The target is a KTSC domain-containing protein from unclassified Leifsonia, and the stretch used here may be one domain of it: MNHEQYVQKMSEIGYSREDAEDLIWLSKDSSDLVLRTFNFVPTAEGLYEIWISGDRDDFFRVSGPNGEEFLGTLSDAYEYVFERKRKWREKQARAQQQPE
The binder is a minibinder of 83 residues, and its starting sequence was: SMSREEIGRFVLNLVKRALADKAGNFTIGSVVKEVKKNPTLKEALEALRELGKTDPEALEALEILEDFIEDALFYPGFDFDNQ

Modelled complex:
Amino acid sequence: MNHEQYVQKMSEIGYSREDAEDLIWLSKDSSDLVLRTFNFVPTAEGLYEIWISGDRDDFFRVSGPNGEEFLGTLSDAYEYVFERKRKWREKQARAQQQPE
Amino acid sequence: SMSREEIGRFVLNLVKRALADKAGNFTIGSVVKEVKKNPTLKEALEALRELGKTDPEALEALEILEDFIEDALFYPGFDFDNQ
């Protein structure tokens, strides 16, 4: 998944291009982190870490599928963000339909 | 001061308390508020991850907290302190 494919897939689940792009920061290194985003931080091996924080500069690495710290290609990092937001949209849809 | 293992156990117990509270008086949002004050959110999650290498309940607790935090990233009005 490249940047344009990510934007396209996010639009299919209701995110504008601007919103999809604002969720991601392509960091230069681990000192270049932005709040309220998925920070893609490159490593020496050409793989990426993902760092997040909520509303404070208390940043931490997200977990990969096996409970270890996420480490993947740029494509894997875009896919991670898409899957997280796809799951969130699914939760919203279910919450609206299950009051009964 | 608490060791990383002690922090992991502390946070795990907070998550278990939240999951057991059927009345909703103590929630996953409550856990996040507590760990932000002491130790920090970063230390709490890192301690849970380390504990999760040998304790499946700690790994599950880590996933629950991360899901909660990551779901809130697109919620600009969301305030971890006022859940």
Nothing here was measured in a lab: the structures and the outcomes alike are computed predictions.

The first variant made two changes on the binder's helix 4, L62I and L73F. L62 only grazed the target's S63 and G67, while L73 lay against the target's R36 and F38. Swapped into the best design so far, the L62I and L73F pair was predicted to impair binding to the target badly. I62 kept the same light touch. F73 sat against R36, I52 and S53, and the binder's E70 lost its contacts with I52 and Y80. The larger ring may have crowded its neighbours, but the two changes can't be separated here.

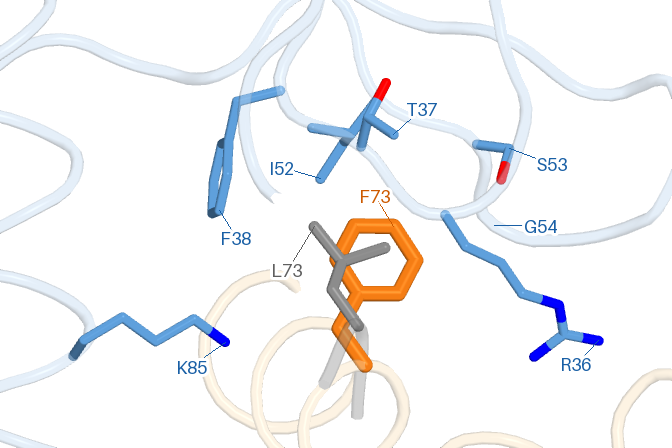
L73F in close-up, with the old side chain in gray, the new one in orange and target residues including R36, F38, I52 and S53 in blue. In every panel, a dashed line is a polar contact in that particular model; a bond that most other predictions lack is treated as absent in the text.

The next variant made one change, L73K, at that same helix 4 position facing R36 and F38. The modeled complex suggested that L73K, versus the best design so far, loosened binding to the target. K73 hydrogen-bonded to T37 and to the backbone of D22 and R36, but the contact with F38 was gone and the pose shifted. A likely reason is that lysine put a positive charge beside R36 where a greasy side chain had been.

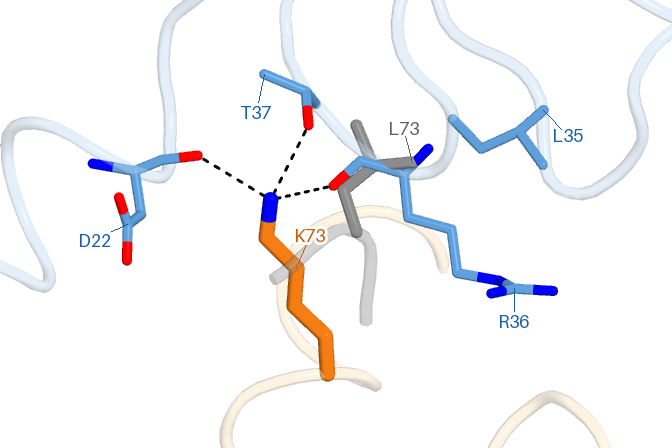
L73K in close-up, with the old binder laid onto the new pose and target residues D22, L35, R36 and T37 drawn.

Then came E70A, also on helix 4. E70 was a busy residue: it touched F38, I52, Y80 and R84, hydrogen-bonded to Y80, formed a salt bridge with R84, and made a backbone hydrogen bond to K85. Binding to the target under E70A was predicted to be impaired. A70 kept only the contact with F38, and the pose shifted. Alanine is probably too short, and has no polar group, to replace what the glutamate did.

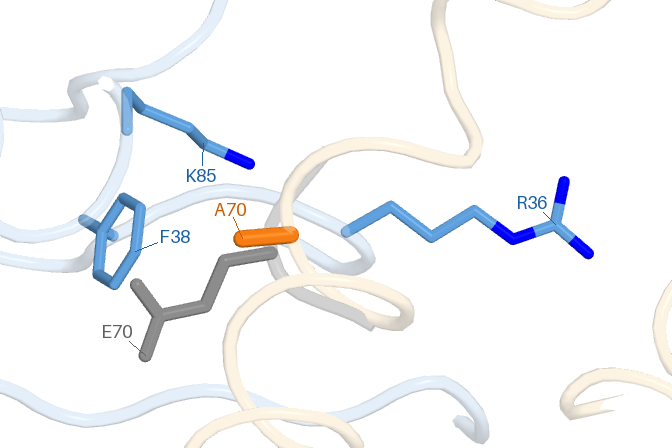
E70A in close-up, with the old binder laid onto the new pose and target residues R36, F38 and K85 drawn.

Another variant paired E66F with L73F. E66, on helix 4, hydrogen-bonded to S63 through both its side chain and its backbone; L73 was still against R36 and F38. Put into the best design so far, the E66F and L73F pair was predicted to impair binding to the target. F66 now lay against I52, F60 and V62, while F73 touched G54 and made a backbone hydrogen bond to R36. E70 gained a salt bridge with K85 but lost its hydrogen bond to Y80. The new greasy contacts at 66 apparently didn't cover the polar ones lost, though the pairing hides each change's share.

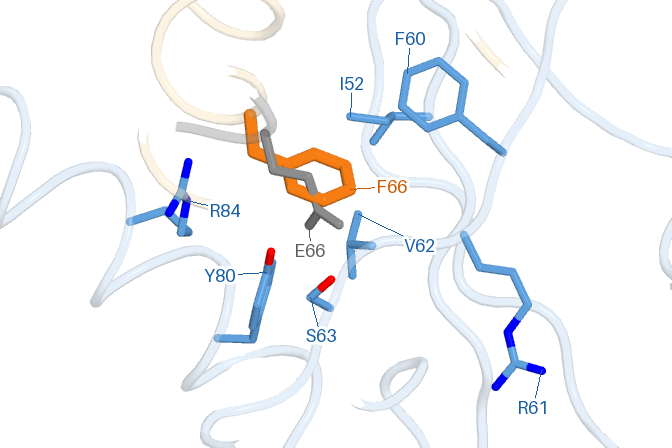
E66F in close-up, with target residues including I52, F60, V62 and S63 drawn.

E66I and E70F were tried together, replacing the S63 hydrogen bonds at 66 and the Y80 and R84 contacts at 70. The modeled complex suggested that the pair, versus the best design so far, loosened binding to the target by a wide margin. The model didn't settle on a reliable placement, so there are no new contacts to read. Losing two acidic side chains, one of them paired with R84, may have contributed.

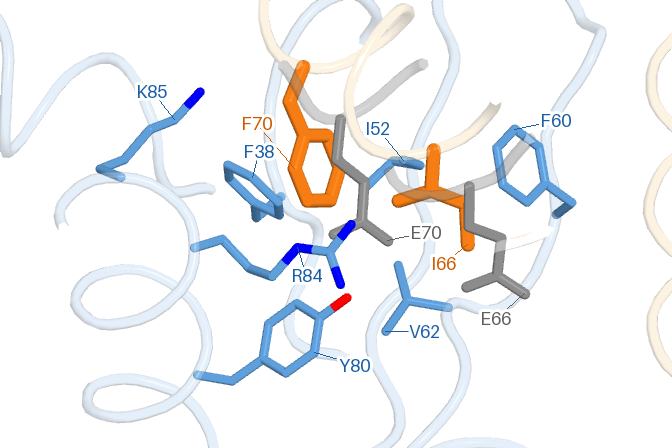
E66I and E70F in close-up, with target residues including F60, V62, Y80 and R84 drawn.

The next variant combined R49M, on helix 3, with L73N. R49 formed a salt bridge with E69 and hydrogen-bonded to S63 and to the backbone of R61; L73 sat on R36 and F38. Binding to the target under R49M and L73N was predicted to be severely impaired, again with no dependable pose. Methionine has no charge to answer E69, which may be part of the story.

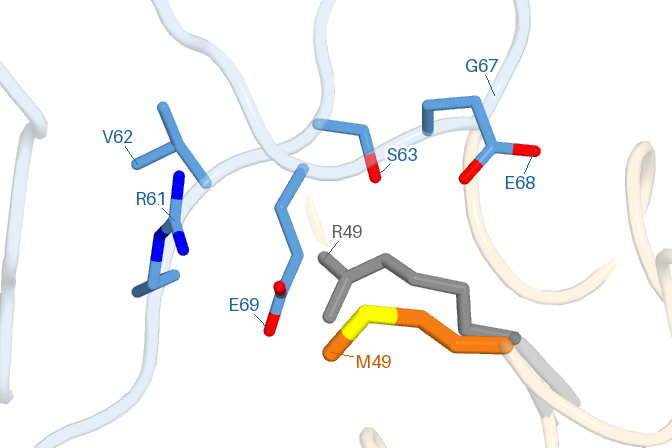
R49M in close-up, laid onto the earlier design's pose, with target residues including R61, S63 and E69 drawn.

R49Y was then paired with F74T. R49 had the same contacts as before, and F74, near the end of helix 4, touched Y15 and K85. Swapped into the best design so far, the R49Y and F74T changes were predicted to impair binding to the target strongly. The pose was unreliable here too. Tyrosine can't form the salt bridge with E69, and threonine is much smaller than phenylalanine, so either change could have hurt.

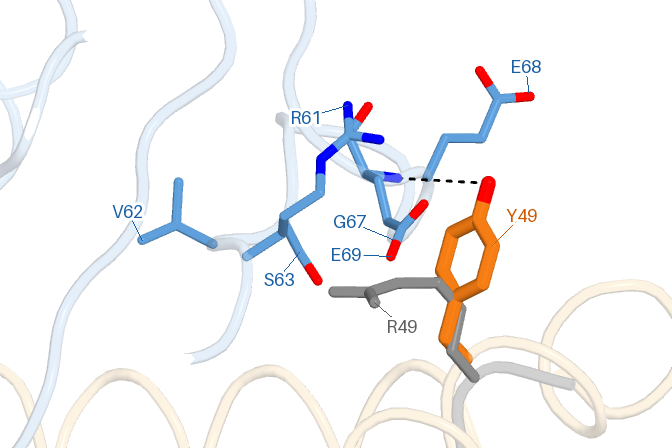
R49Y in close-up, with target residues including R61, S63, E68 and E69 drawn.

E70N and L73G came next, on the same face of helix 4. E70 still had its contacts with Y80, R84 and K85, and L73 its contacts with R36 and F38. The modeled complex suggested that this pair, versus the best design so far, loosened binding to the target greatly. N70 hydrogen-bonded to S53 and to the backbone of T37, but G73 only brushed R36, and L41 and K42 lost their backbone hydrogen bonds to D58. Glycine has no side chain to fill the space leucine left, which probably mattered.

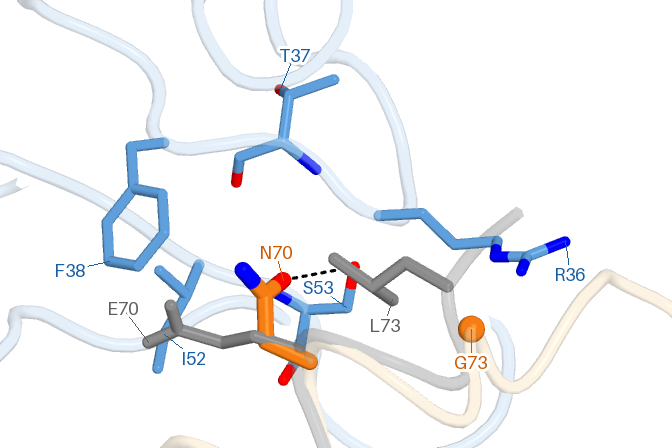
E70N and L73G in close-up, with the old binder laid onto the new pose and target residues including R36, T37, I52 and S53 drawn.

The following variant joined E66W to D67M. E66 held S63 by hydrogen bonds, and its neighbour D67 made a salt bridge and a backbone hydrogen bond with R84. Binding to the target under E66W and D67M was predicted to be severely impaired, with no trustworthy placement. Methionine can't pair with the positive charge on R84, a plausible cost, though the large tryptophan may share the blame.

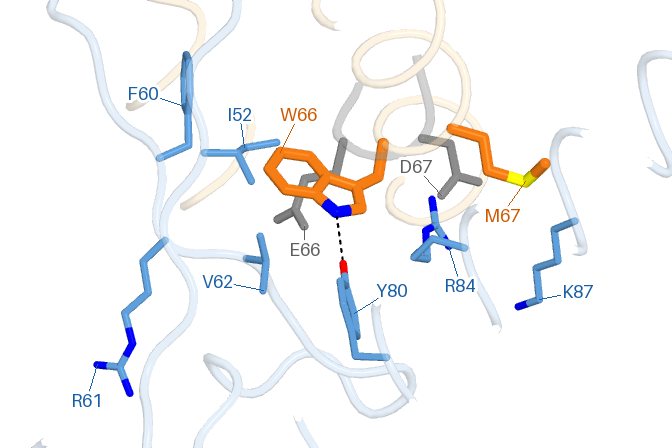
E66W and D67M in close-up, with target residues including F60, V62, Y80 and R84 drawn.

E70Q changed a single residue, the glutamate that bridged to R84 and hydrogen-bonded to Y80. Swapped into the best design so far, E70Q was predicted to improve binding to the target, so it was carried forward. Q70 hydrogen-bonded to K85 and to the backbone of R36 and still lay against F38 and I52. The pose shifted, and L41 and K42 lost their backbone hydrogen bonds to D58. Glutamine is about as long as glutamate and still polar, so it probably kept useful hydrogen bonding without needing the charge.

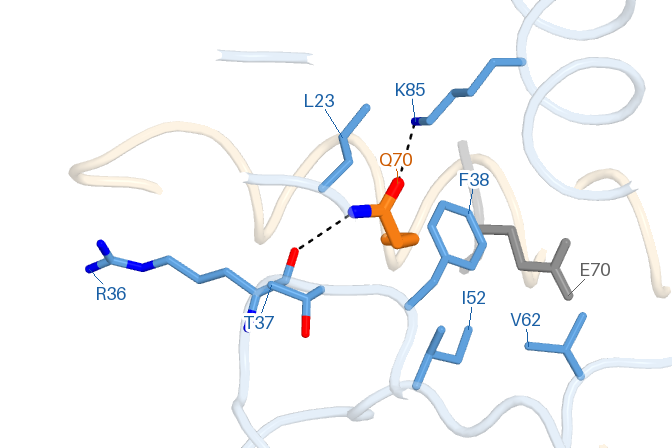
E70Q in close-up, with target residues including R36, F38, I52 and K85 drawn.

With Q70 in place, E60K on helix 4 was combined with Y75N in the loop after it. E60 only grazed K91, and Y75 only grazed R89. The modeled complex suggested that the pair, versus the best design so far, tightened binding to the target by a large margin, and both changes were kept. N75 hydrogen-bonded to K85 and lay against W88, and L41 and K42 regained their backbone hydrogen bonds to D58. Asparagine's polar side chain seems to suit K85. K60 had no steady contact, so its share is unexplained.

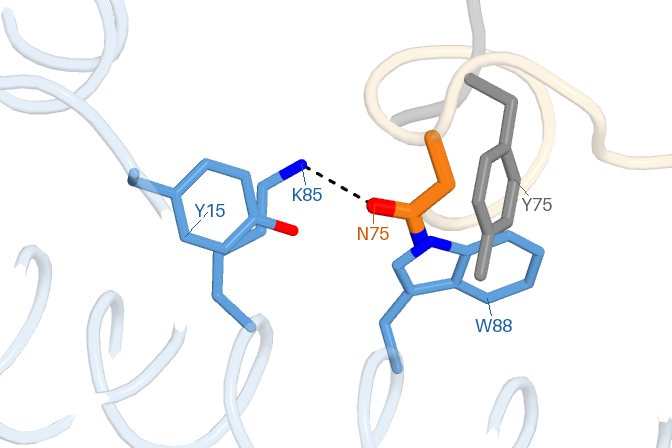
Y75N in close-up, with the old binder laid onto the new pose and target residues Y15, K85 and W88 drawn.

F74W and F78N followed. In this design F74 lay among R36, T37, F38 and I52 and made a backbone hydrogen bond to K85, while F78, in the tail loop, sat against W88. Binding to the target under F74W and F78N was predicted to be severely impaired. W74 also reached L23 and hydrogen-bonded to the backbone of R36, but N78 had no steady contact and D71 lost its salt bridge with R84. Losing an aromatic partner for W88 may explain part of it.

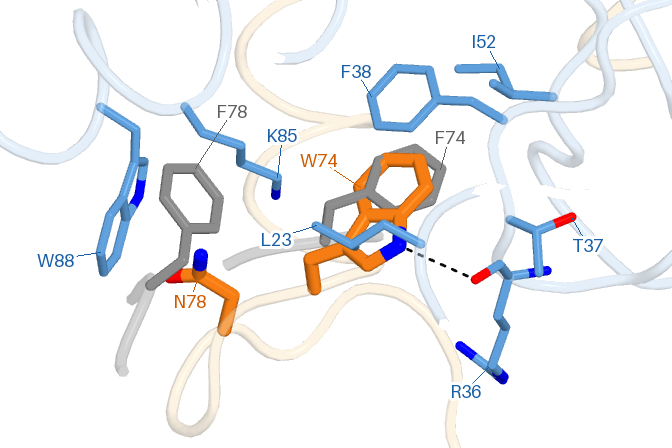
F74W and F78N in close-up, with target residues including L23, R36, F38 and W88 drawn.

The next variant took P39F, in a loop, with E66L. P39 had no steady contact with the target; E66 touched V62 and hydrogen-bonded to S63. Swapped into the best design so far, the P39F and E66L pair was predicted to improve binding to the target, and both changes were carried forward. L66 lay against F60, V62 and S63, although R49 lost its salt bridge with E69. A greasy leucine is a sensible match for F60 and V62. F39 made no steady contact either, so its effect can't be read from the contacts.

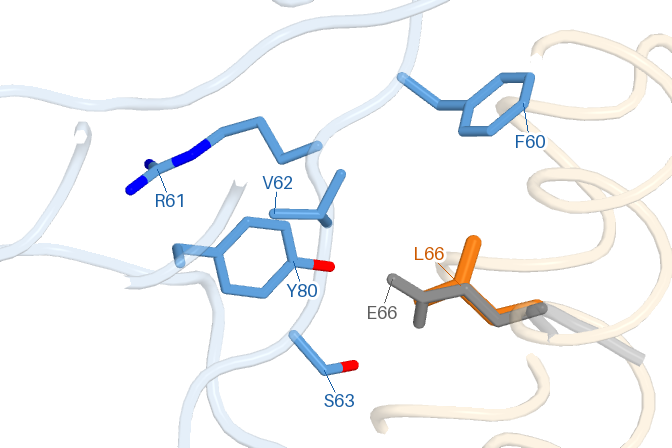
E66L in close-up, with target residues including F60, V62 and S63 drawn.

L45M, on helix 3, was paired with F78K. L45 lay against F60, and F78 against W88. The modeled complex suggested that the two changes, versus the best design so far, loosened binding to the target greatly. M45 stayed on F60, while K78 found no steady contact. The lost aromatic contact with W88 is the likelier reason.

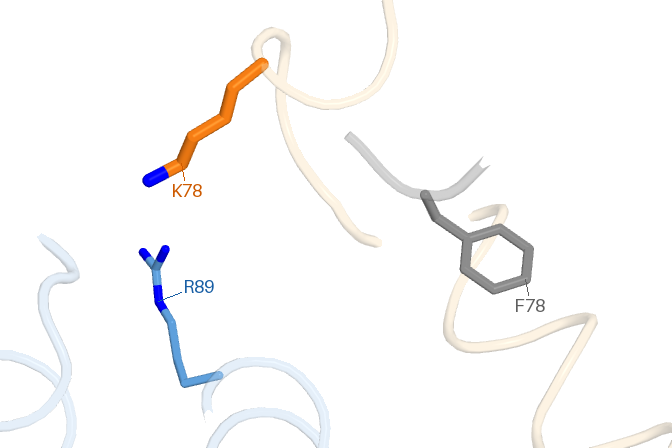
F78K in close-up, with the old binder laid onto the new pose and target residue R89 drawn.

A72P and L73Y were adjacent changes on helix 4. A72 only skimmed R36, while L73 now touched R36, I52 and S53 and made a backbone hydrogen bond to R36. Binding to the target under A72P and L73Y was predicted to be severely impaired, with no reliable pose. Proline tends to disrupt helices, which may be enough to explain it, but tyrosine's part is unknown.

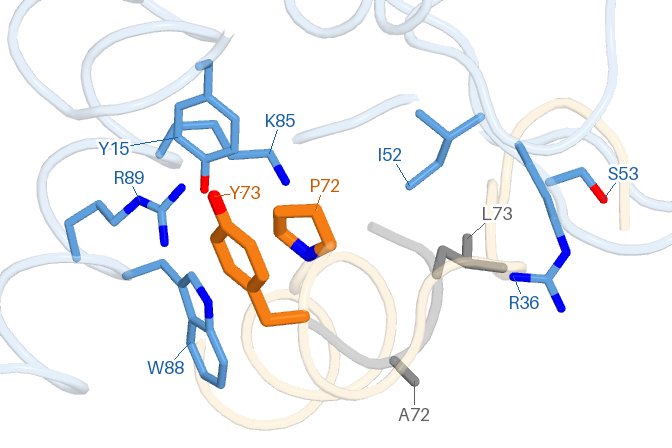
A72P and L73Y in close-up, laid onto the earlier design's pose, with target residues including R36, I52, S53 and K85 drawn.

L66I was tried with L73N. L66 lay on F60, V62 and S63, and L73 had the R36, I52 and S53 contacts just described. Swapped into the best design so far, the L66I and L73N pair was predicted to impair binding to the target. I66 made only light contact with F60, R61 and S63, and N73 hydrogen-bonded to the backbone of S53. One new hydrogen bond probably didn't repay the greasy contact lost at the two sites.

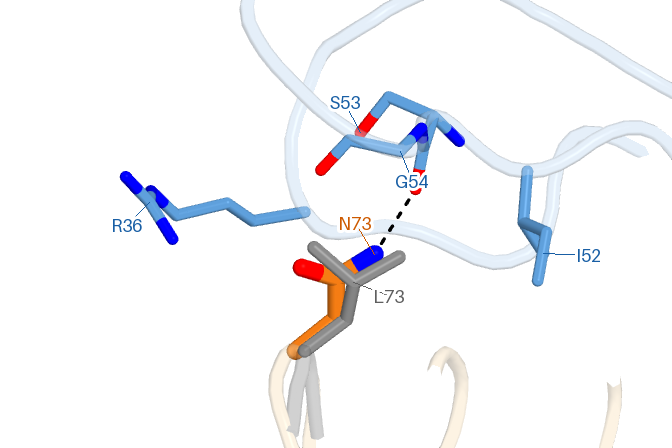
L73N in close-up, with target residues R36, I52, S53 and G54 drawn.

L62H and F74V were then combined. L62 skimmed S63 and G67, and F74 filled the space among R36, T37, F38 and I52. The modeled complex suggested that the pair, versus the best design so far, loosened binding to the target by a wide margin. H62 still skimmed S63, but V74 reached only R36 and F38. Valine is smaller than phenylalanine and probably left part of that space empty.

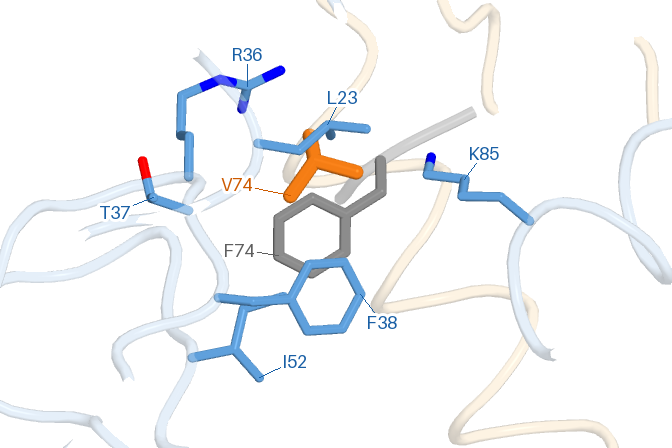
F74V in close-up, with target residues including R36, T37, F38 and I52 drawn.

Another variant changed two neighbours, F74E and N75G. F74 had the same greasy surroundings, and N75 hydrogen-bonded to K85 and touched W88. Binding to the target under F74E and N75G was predicted to be severely impaired. E74 formed a salt bridge with K85 and a hydrogen bond to Y15, and G75 made a backbone hydrogen bond to R36, but F78 came away from W88. The new charge pairing apparently didn't make up for the lost phenylalanine contacts.

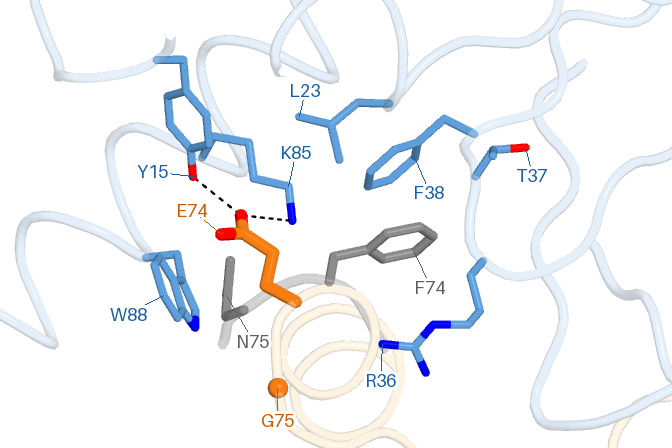
F74E and N75G in close-up, with target residues including Y15, F38, K85 and W88 drawn.

The best design overall carried P39F, E60K, E66L, E70Q and Y75N, and was predicted to bind far better than the start: SMSREEIGRFVLNLVKRALADKAGNFTIGSVVKEVKKNFTLKEALEALRELGKTDPEALKALEILLDFIQDALFNPGFDFDNQ

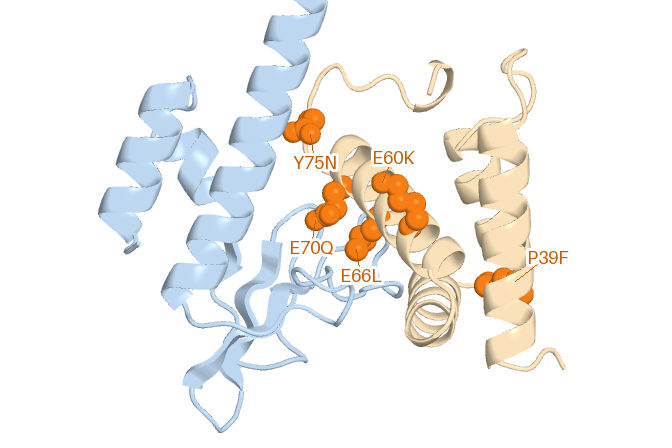
The whole final complex, with the target in pale blue, the binder in pale orange and the side chains that differ from the start as orange spheres.

Taken together, the predictions favor a binder whose helix 4 offers this target a mostly greasy face with polar groups at chosen points. Position 73 wants leucine against R36, I52 and S53: lysine did worse alone, and phenylalanine, asparagine, glycine and tyrosine all did worse in pairs. Position 74 appears to want phenylalanine; threonine, tryptophan, valine and glutamate all fell well short, though each came with a second change. At 70, glutamine was favored over glutamate, and alanine was too little.

At 66, leucine facing F60 and V62 looks best, but it arrived with P39F, and phenylalanine, isoleucine and tryptophan were only tested in company. Asparagine at 75 suits K85 and W88, with the same caution because E60K came with it. Keep an aromatic at 78 for W88, an arginine at 49 for S63 and the backbone of R61, and an acid at 67 for R84; the variants that removed them all fared much worse, always in pairs. L41 and K42, which hold D58 through their backbones, were never changed, so leaving them alone is the cautious choice.

What to avoid, on these predictions, is charge at 73 or 74, proline or glycine within the contacting part of helix 4, and trading a well-filled greasy contact for a lone hydrogen bond.